# Nanobody recognition of a helical surface on MntR

The surface covered here belongs to MntR, a transcriptional regulator from Bacillota. It is mostly helical, bordered by loops, and mixes hydrophobic side chains with polar and acidic ones. The binder is a nanobody, with three variable loops (CDR1, CDR2 and CDR3) on a framework. All structures and binding effects described here are computed predictions, not experimental measurements.

Target sequence: MTINESVENYLETILILSQKSPIVRSIDIATELNFKKSSVSVAMKNLREKEYITMTNEGYIHLTEAGQKIANMVYEKHTFLSGWLENLGVNDKTAAEDACRIEHVISNESFEAIKKYVNKNTRNINL

Starting nanobody: DVQLQASGGGSVQAGGSLRLSCVASQNDTSFLVAGWYRQVPGSQRERVALIFGNLVRFAGSVEGRFTISRDNAKNSIYLQMNNLKPEDSAVYYCRAQNGLTYWGQGTQVTVSS

The two are predicted to dock like this:
């Protein structure tokens, strides 16, 4: 996983956790990803330096506007790609795993082309 | 947190029809992926029908007999099951996904000869 893929994975995780709880801390991220707390702590420092997150004195993590933009983009790619793979016949576990692998490396151009193709075909297959 | 409520199961004679409903809880959520699975005791859950956006996919064993639809205004998906066979007897579960996966409780469908 490249540095950008690691960044995207953390930001997406923070976004998902924030949908479940108003409070997100490094331990919540470490638990979700099954990573060591020390590794997550280093990653949070890096994300803060990049201005993708803020942290309160209590250690509460919030996405910045820039961080949320990245998180939203990756979340959309994951959701769409996993759904598309399932529609092609791939089982749900495999689809989710492969979507996770693809979402961080697929170009926006290719992703948008796939979305356009799918949307065009739904219009032609309306039952 | 989103909860799915499945309903509409019951007993019918072979050749009959049933309509299953799955309603998402109080949150106004739009799911890109939704569908129905079924399970008989001792077996793995089987995907029966899937909606992805406006695209639908069915298991080969039910194609032509089942249809699936979505009503976003009611946060609901429906499975219309026609020409039911004894082999269709199972507990039916709805599923929805938009990055997170949600399952409904099962509803029993029993088709007698």
């Amino acid at each position: 996983m490249t540095i950008n893929e690691s960044v995207e994975n953390y930001l997406e995780t923070i976004l998902i956790l924030s949908q479940k709880s108003p409070i997100v801390r490094s331990i919540d991220i470490a638990t979700e990803l099954n990573f060591k707390k020390s590794s997550v702590s280093v990653a949070m420092k890096n994300l803060r330096e990049k201005e993708y997150i803020t942290m309160t004195n209590e250690g509460y993590i919030h996405l910045t506007e820039a961080g949320q933009k990245i998180a939203n983009m990756v979340y959309e790619k994951h959701t769409f790609l996993s759904g598309w793979l399932e529609n092609l016949g791939v089982n749900d576990k495999t689809a989710a795993e492969d979507a996770c692998r693809i979402e961080h490396v697929i170009s926006n151009e290719s992703f948008e082309a796939i979305k356009k193709y799918v949307n065009k075909n739904t219009r032609n297959i309306n039952l | 947190d989103v909860q799915l409520q499945a309903s509409g199961g019951g007993s019918v004679q072979a050749g009959g029809s049933l309509r299953l409903s799955c309603v998402a809880s109080q949150n106004d959520t739009s799911f890109l992926v939704a569908g129905w699975y079924r399970q008989v005791p001792g077996s793995q859950r089987e995907r029966v029908a899937l909606i992805f956006g406006n695209l639908v996919r069915f298991a080969g064993s039910v194609e032509g007999r089942f249809t699936i639809s979505r009503d976003n205004a009611k946060n609901s998906i429906y499975l219309q099951m026609n020409n039911l066979k004894p082999e269709d007897s199972a507990v039916y579960y709805c599923r929805a996904q938009n990055g997170l996966t949600y399952w409904g409780q099962g509803t029993q469908v029993t088709v007698s000869s």

In the starting model, CDR1 and CDR2 lie along the target's helix from Thr79 to Asn87, while CDR3 reaches Tyr75, Ile16 and Lys20. The binder's Arg47 and Arg95 form salt bridges at an acidic patch made by the target's Glu86 and Asp92.

Numbering is sequential along each chain and follows no antibody scheme. Substituted residues always belong to the binder, and the residues they touch belong to the target. Each mutant is made from the running best, initially the starting nanobody.

## 1. Positions 52, 55 and 95

The first mutant has leucine in place of Phe52, arginine in place of Leu55 and asparagine in place of Arg95. In CDR2, Phe52 packs against Phe80, Gly83, Trp84, Asn87 and Val118, and Leu55 against Asn87 and Thr122. In CDR3, Arg95 pairs with Glu86 and Asp92.

The combination is predicted to be roughly binding-neutral, and the running best stays. The nanobody sits differently, however: Leu52 just grazes Asn9, and the other new residues make no lasting contact. The tie therefore says little about how the original site tolerates these side chains.

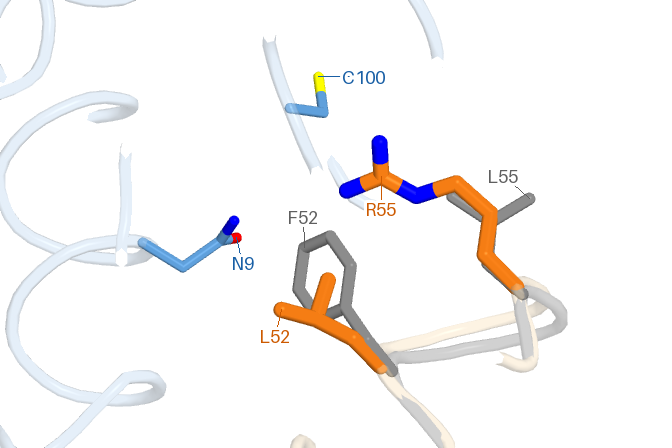
Leu52 and Arg55 with target Asn9 and Cys100, the old binder overlaid on the new pose; old side chains are gray, new ones orange and target residues blue. Throughout, dashed lines are the polar contacts of just the one model drawn; the discussion ignores those that don't recur across predictions.

## 2. Positions 50 and 100

Arginine stands in place of Leu50, which rests on Glu86 and Asn87, and glutamine in place of Leu100, which rests on Ile16 and Lys20.

Within the binder, these changes sharply decrease predicted affinity for the target. No reliable pose emerges. Both exchange a hydrophobic side chain for a polar one, so lost packing is a plausible cause.

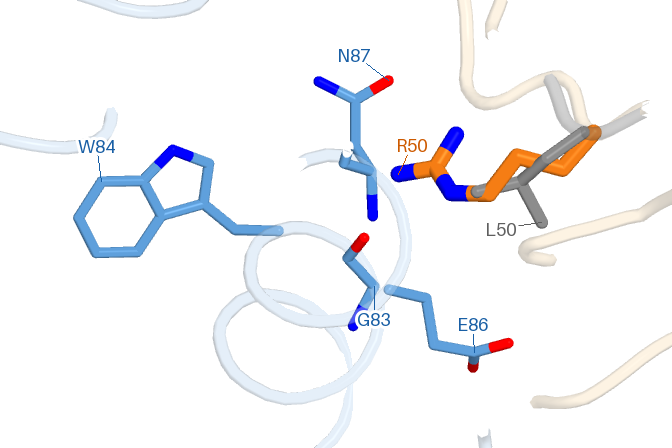
Arg50, overlaid on the earlier pose, with target Gly83, Trp84, Glu86 and Asn87.

## 3. Positions 33, 54 and 98

This mutant puts arginine in place of Val33, histidine in place of Asn54 and leucine in place of Asn98. Val33 lies against Gly83, Asn54 touches Thr122, and the backbone of Asn98 hydrogen-bonds to Tyr75.

Against the running best, the mutant loses on predicted affinity, and its placement is uncertain. Glycine lets a partner come very close to a helix, and arginine may be too long for that space.

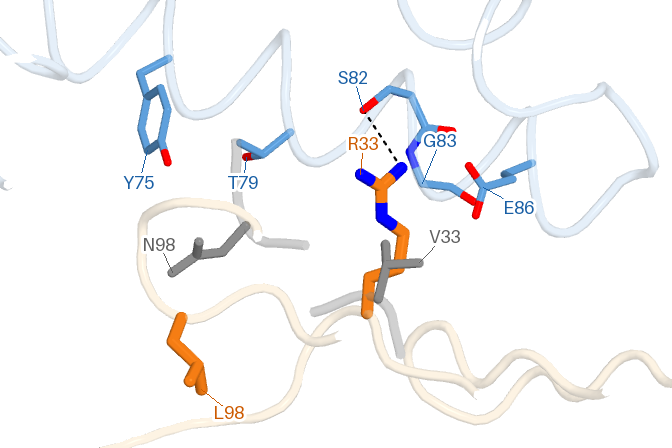
Arg33 and Leu98 with target Tyr75, Thr79, Ser82, Gly83 and Glu86.

## 4. Positions 32, 55 and 95

Methionine goes in place of Leu32, alanine in place of Leu55 and lysine in place of Arg95. The leucines cover Thr79 and Phe80, and Asn87 and Thr122, respectively; the arginine bridges the acidic patch.

With this trio, modelled binding gets much worse, leaving no dependable pose. Alanine offers less packing surface, and lysine keeps the charge without arginine's broad hydrogen-bonding group. Either could contribute.

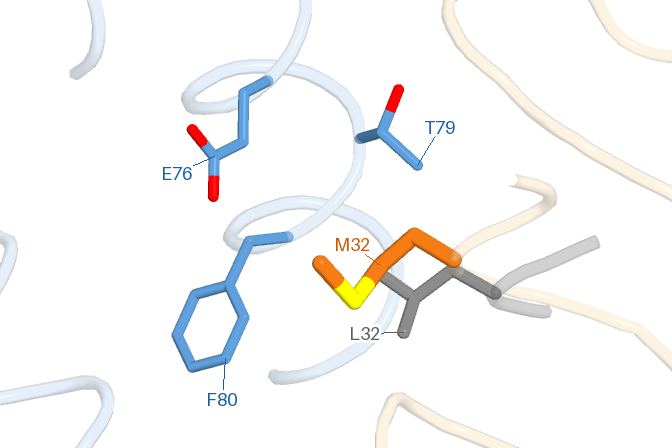
Met32 with target Glu76, Thr79 and Phe80.

## 5. Positions 52 and 55

Tyrosine in place of Phe52, the ring beside Phe80 and Trp84, accompanies arginine in place of Leu55, the neighbor of Asn87 and Thr122.

The pair is a large predicted loss for binding, with no convincing pose. An added hydroxyl may suit this mostly hydrophobic site poorly, though its effect cannot be separated from the arginine's.

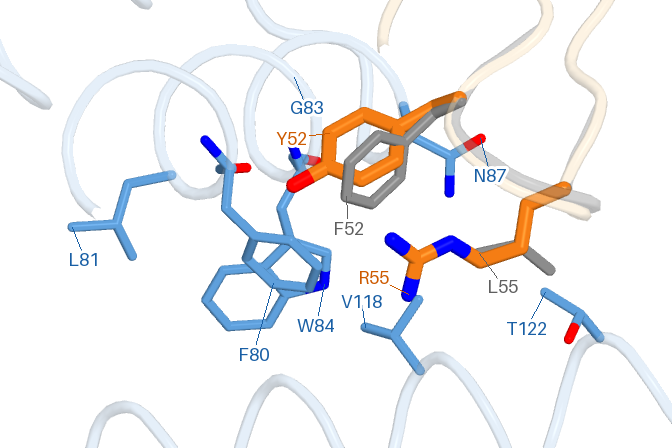
Tyr52 and Arg55, overlaid on the earlier pose, with target residues including Phe80, Trp84, Asn87 and Thr122.

## 6. Positions 56 and 57

Here tyrosine is in place of Val56, which only brushes Asn87, and lysine in place of Arg57, which lies over Asn87 and Gly89.

The changes decrease the binder's expected affinity, and the complex cannot be modelled with confidence. Preserving the charge at 57 is not enough in this pairing; arginine's shape may matter, or tyrosine may disturb CDR2.

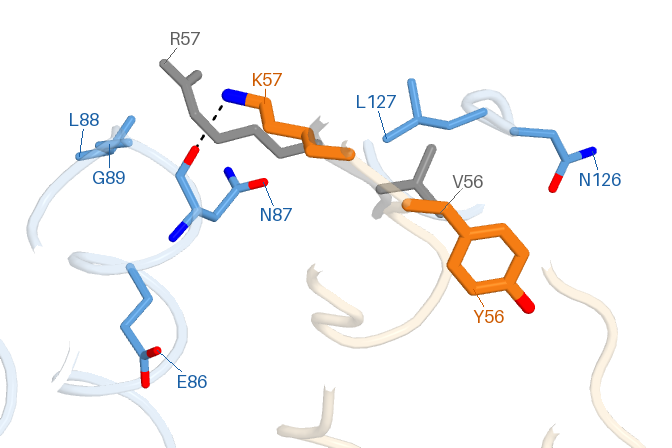
Tyr56 and Lys57 with target residues including Glu86, Asn87, Leu88 and Gly89.

## 7. Positions 54, 57 and 100

The substitutions are tyrosine in place of Asn54, serine in place of Arg57 and tyrosine in place of Leu100. The original residues meet Thr122, the Asn87 and Gly89 pair, and the Ile16 and Lys20 pair, respectively.

Against the running best, this mutant loses heavily on computed affinity and has no trustworthy pose. Serine probably falls short of arginine's contacts, and the new rings may crowd the edges of the site.

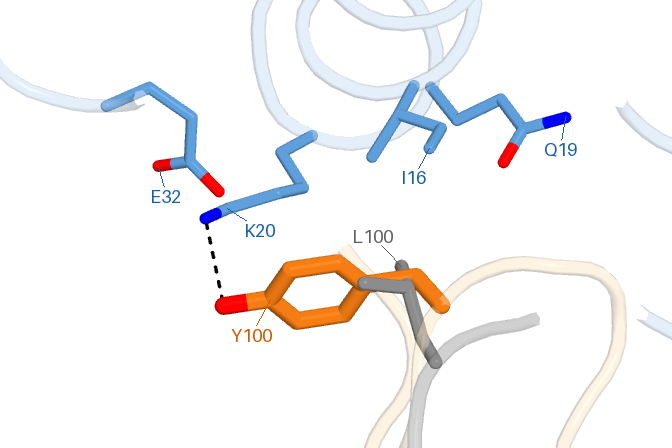
Tyr100 with target Ile16, Gln19, Lys20 and Glu32.

## 8. Positions 50 and 56

Phenylalanine sits in place of Leu50, which packs on Glu86 and Asn87, and glycine in place of Val56, which skims Asn87.

When it comes to this pair, predicted binding gets much worse, and no pose is well supported. The ring may be too bulky against the helix, while glycine may loosen CDR2.

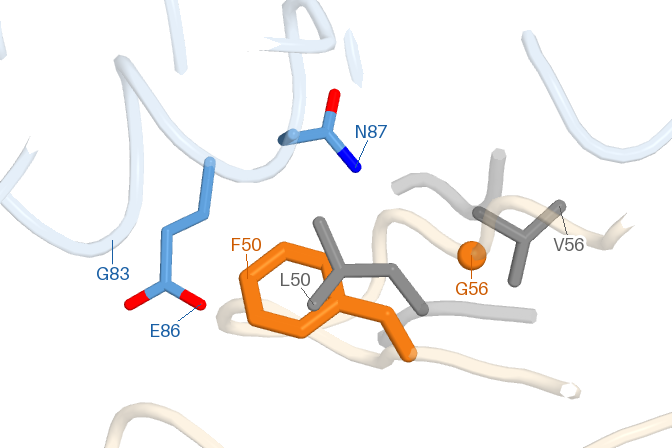
Phe50 and Gly56 with target Gly83, Glu86 and Asn87.

## 9. Positions 52 and 98

Leucine in place of Phe52 is now combined with aspartate in place of Asn98. The former residues occupy the site around Gly83 and make the backbone bond to Tyr75, respectively.

The combination is a large loss for modelled binding, without a reliable pose. Leucine may underfill the ring's site, and aspartate adds negative charge near an acidic surface. The earlier tie with Leu52 involved another pose, so it does not settle which matters.

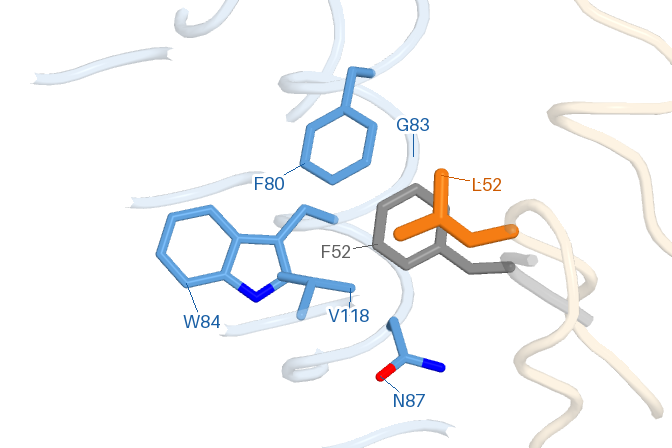
Leu52 with target Phe80, Gly83, Trp84, Asn87 and Val118.

## 10. Positions 50 and 52

This mutant carries phenylalanine in place of Leu50 and histidine in place of Phe52, residues that together cover much of the helix from Phe80 to Asn87.

These changes greatly decrease predicted affinity, and the docking is unresolved. Both Phe50 mutants fare badly, consistent with crowding, but histidine is also a smaller, more polar partner for Phe80 and Trp84.

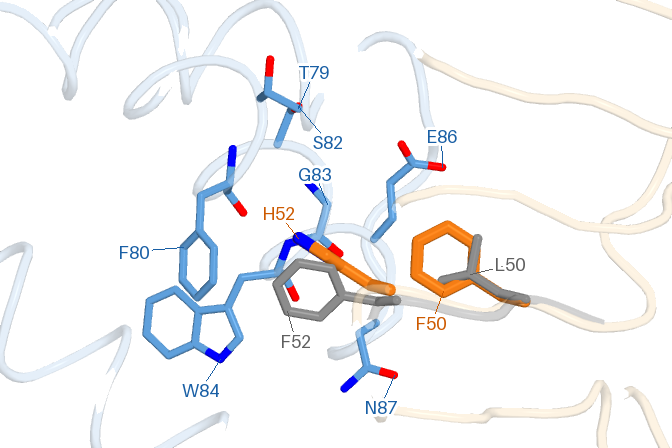
Phe50 and His52, overlaid on the earlier pose, with target residues including Phe80, Trp84, Glu86 and Asn87.

## 11. Positions 56 and 99

Proline goes in place of Val56, at the fringe of Asn87, and tyrosine in place of Gly99, whose backbone hydrogen-bonds to Thr79.

Against the running best, the mutant wins on predicted affinity by a wide margin, and both substitutions are carried forward. Tyr99 packs among Glu12, Ile16, Tyr75, His78 and Thr79 and hydrogen-bonds to Glu12, while Pro56 still only brushes Asn87.

Elsewhere, the binder's Leu32 and Phe52 reach Leu127, and the backbone of Leu55 bonds to Asn87. Asn54 leaves Thr122, and Arg47 loses some contact with Glu86. Filling the space that glycine left empty is the likeliest source of the gain, although proline may help by stiffening CDR2.

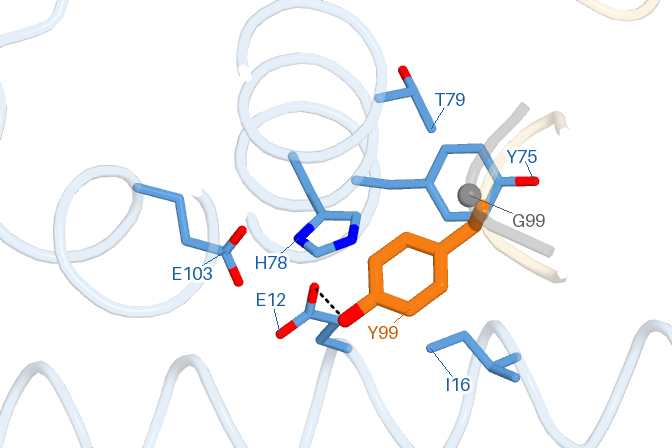
Tyr99 with target Glu12, Ile16, Tyr75, His78, Thr79 and Glu103.

## 12. Positions 32, 50 and 95

The mutant has aspartate in place of Leu32, isoleucine in place of Leu50 and tryptophan in place of Arg95. Leu32 now touches Thr79, Phe80 and Leu127, Leu50 lies on Glu86 and Asn87, and Arg95 pairs with Glu86.

With these substitutions, expected binding gets far worse, and no credible pose remains. Placing a charge against hydrophobic residues and removing a salt bridge are both plausible costs.

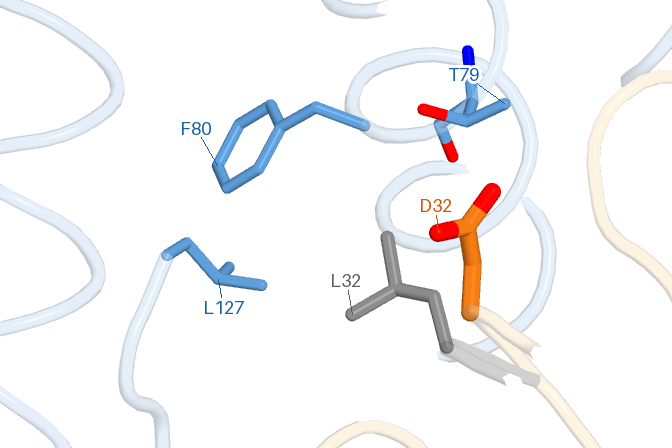
Asp32, overlaid on the earlier pose, with target Thr79, Phe80 and Leu127.

## 13. Positions 50 and 55

Alanine in place of Leu50 joins lysine in place of Leu55. Both leucines flank Asn87, with Leu50 also touching Glu86 and Leu55 touching Thr122.

The pair is a large predicted loss for binding, and the pose is uncertain. Larger, smaller and differently branched residues at 50 have all appeared in losing mutants, suggesting that leucine's shape matters, though none was tested alone.

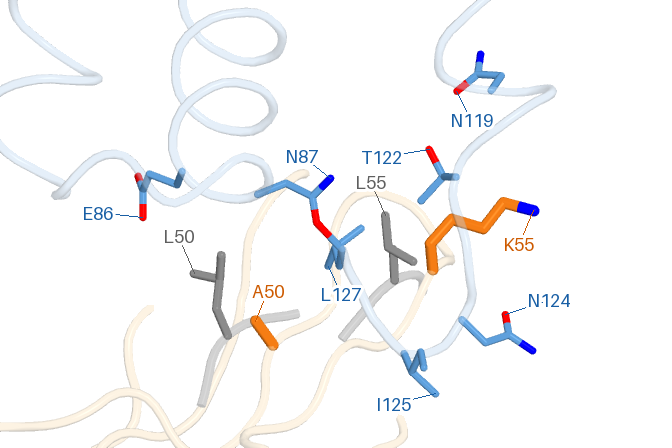
Ala50 and Lys55 with target residues including Glu86, Asn87, Thr122 and Leu127.

## 14. Positions 32 and 57

Valine stands in place of Leu32, which touches Thr79, Phe80 and Leu127. Leucine stands in place of Arg57, which packs on Asn87 and Gly89 and bonds to the Asn87 backbone.

These changes decrease the binder's computed affinity. Val32 reaches only Thr79, and Leu57 retains only its packing on Asn87. The binder's Arg47 gains a bond to the Gly89 backbone, but its Tyr37 loses one to Asp92. Shorter reach at both positions probably thins the interface.

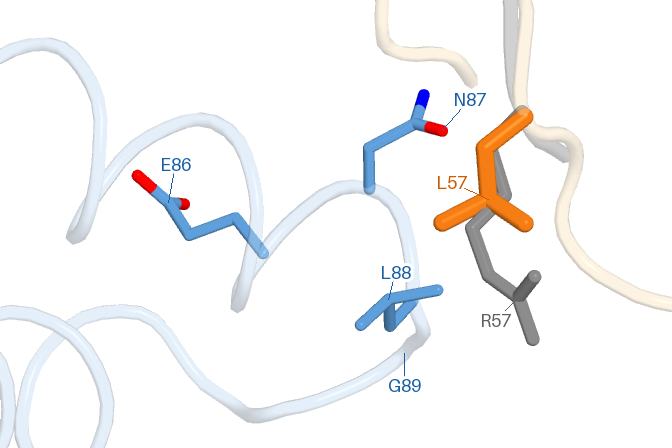
Leu57 with target Glu86, Asn87, Leu88 and Gly89.

## 15. Positions 32, 95 and 99

Here arginine is in place of Leu32, serine in place of Arg95 and threonine in place of Tyr99. The original residues supply packing on Phe80, the salt bridge to Glu86, and the ring between Ile16 and His78.

Against the running best, the mutant loses badly on predicted affinity and lacks a dependable pose. Separate anchors are probably weakened together, so none can be singled out.

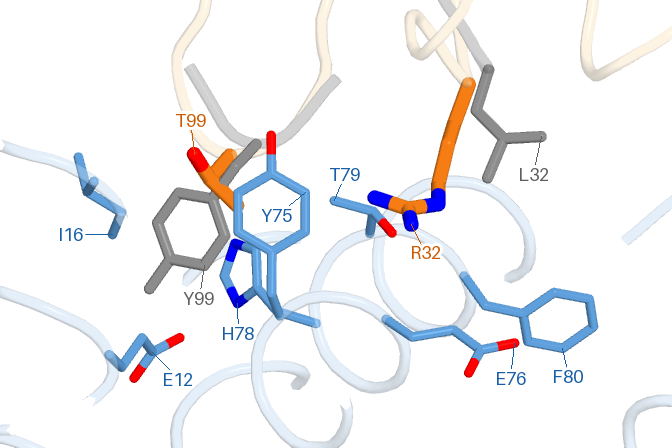
Arg32 and Thr99, overlaid on the earlier pose, with target residues including Glu12, Ile16, His78 and Phe80.

## 16. Positions 32, 97 and 101

This mutant puts isoleucine in place of Leu32, lysine in place of Gln97 and proline in place of Thr101. Leu32 touches Thr79, Phe80 and Leu127, Gln97 hydrogen-bonds to Ser82, and Thr101 has no persistent partner.

For this set, modelled binding gets better, and all three substitutions pass into the running best. Lys97 keeps the bond to Ser82 and adds a salt bridge to Glu86. Ile32 holds Thr79 and Phe80 but gives up Leu127, and Pro101 makes no stable contact. The binder's Arg47 regains its bond to the Glu86 backbone and pairs with Asp92. Better charge matching is a likely reason, although the other two substitutions may contribute.

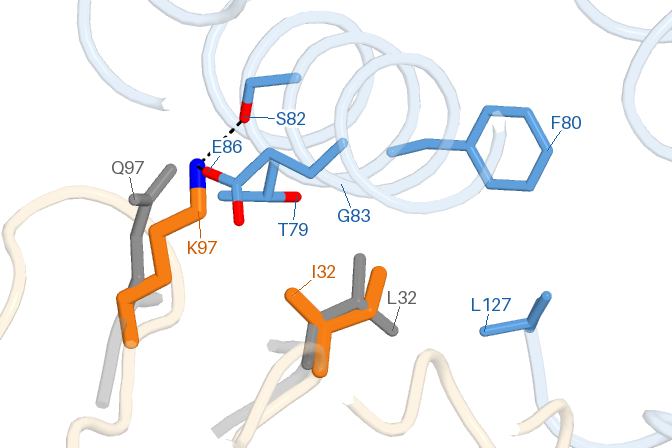
Ile32 and Lys97 with target Thr79, Phe80, Ser82, Gly83, Glu86 and Leu127.

## 17. Positions 53 and 57

Phenylalanine goes in place of Gly53, which has no regular contact, and asparagine in place of Arg57, which bonds to the Asn87 backbone and lies across Asn87, Leu88 and Gly89.

The pair is a predicted loss for binding. Phe53 finds Phe80, and Asn57 keeps the bond and packing at Asn87 but no longer reaches Leu88 or Gly89. That lost coverage, or strain from replacing a loop glycine, may outweigh the new aromatic contact.

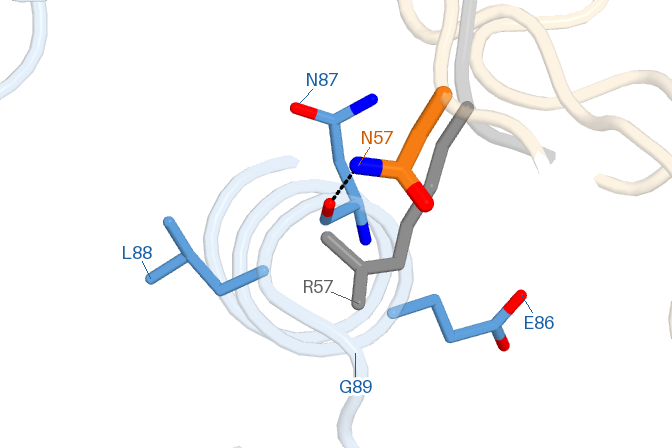
Asn57 with target Glu86, Asn87, Leu88 and Gly89.

## The resulting design

The overall best is mutant 16, which carries Ile32, Pro56, Lys97, Tyr99 and Pro101. Its interface is confidently modelled, and its predicted binding is far better than the starting nanobody's.

Final sequence: DVQLQASGGGSVQAGGSLRLSCVASQNDTSFIVAGWYRQVPGSQRERVALIFGNLPRFAGSVEGRFTISRDNAKNSIYLQMNNLKPEDSAVYYCRAKNYLPYWGQGTQVTVSS

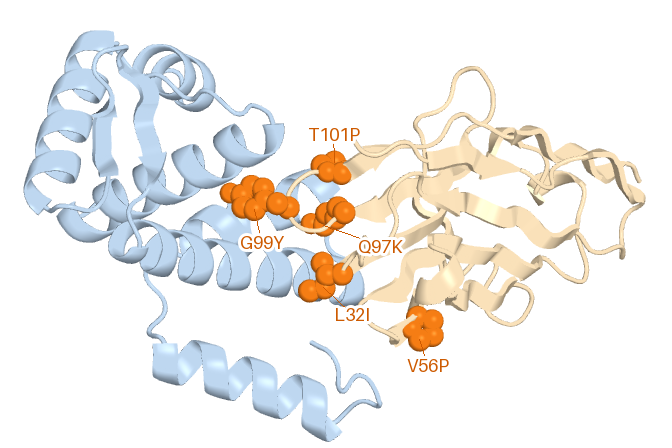
The final complex, with the target pale blue, the binder pale orange and the side chains that differ from the start shown as orange spheres.

## What this surface asks of a binder

The predictions favor close hydrophobic packing along the target's central helix: isoleucine or leucine at binder position 32 against Thr79 and Phe80, compact Val33 over Gly83, Phe52 beside Phe80 and Trp84, and leucines at 50 and 55 around Asn87. In CDR3, they favor tyrosine at 99, with its ring among Ile16, Tyr75 and His78 and a hydrogen bond to Glu12, and Leu100 against Ile16.

Positive charge is favored where it meets the target's Glu86 and Asp92, through the binder's Arg47, Arg95 and Lys97, with Tyr37 also bonding to Asp92. At 57, they favor arginine, long enough to span the end of the helix. The prolines at 56 and 101 make little or no contact and may serve only to shape the loops.

The models argue against putting charged or polar groups at the hydrophobic positions, resizing Leu50, shortening Arg57 or giving up Arg95 in this pose. Because every substitution was tested alongside others, these preferences are firmer as a pattern than as rules for single residues.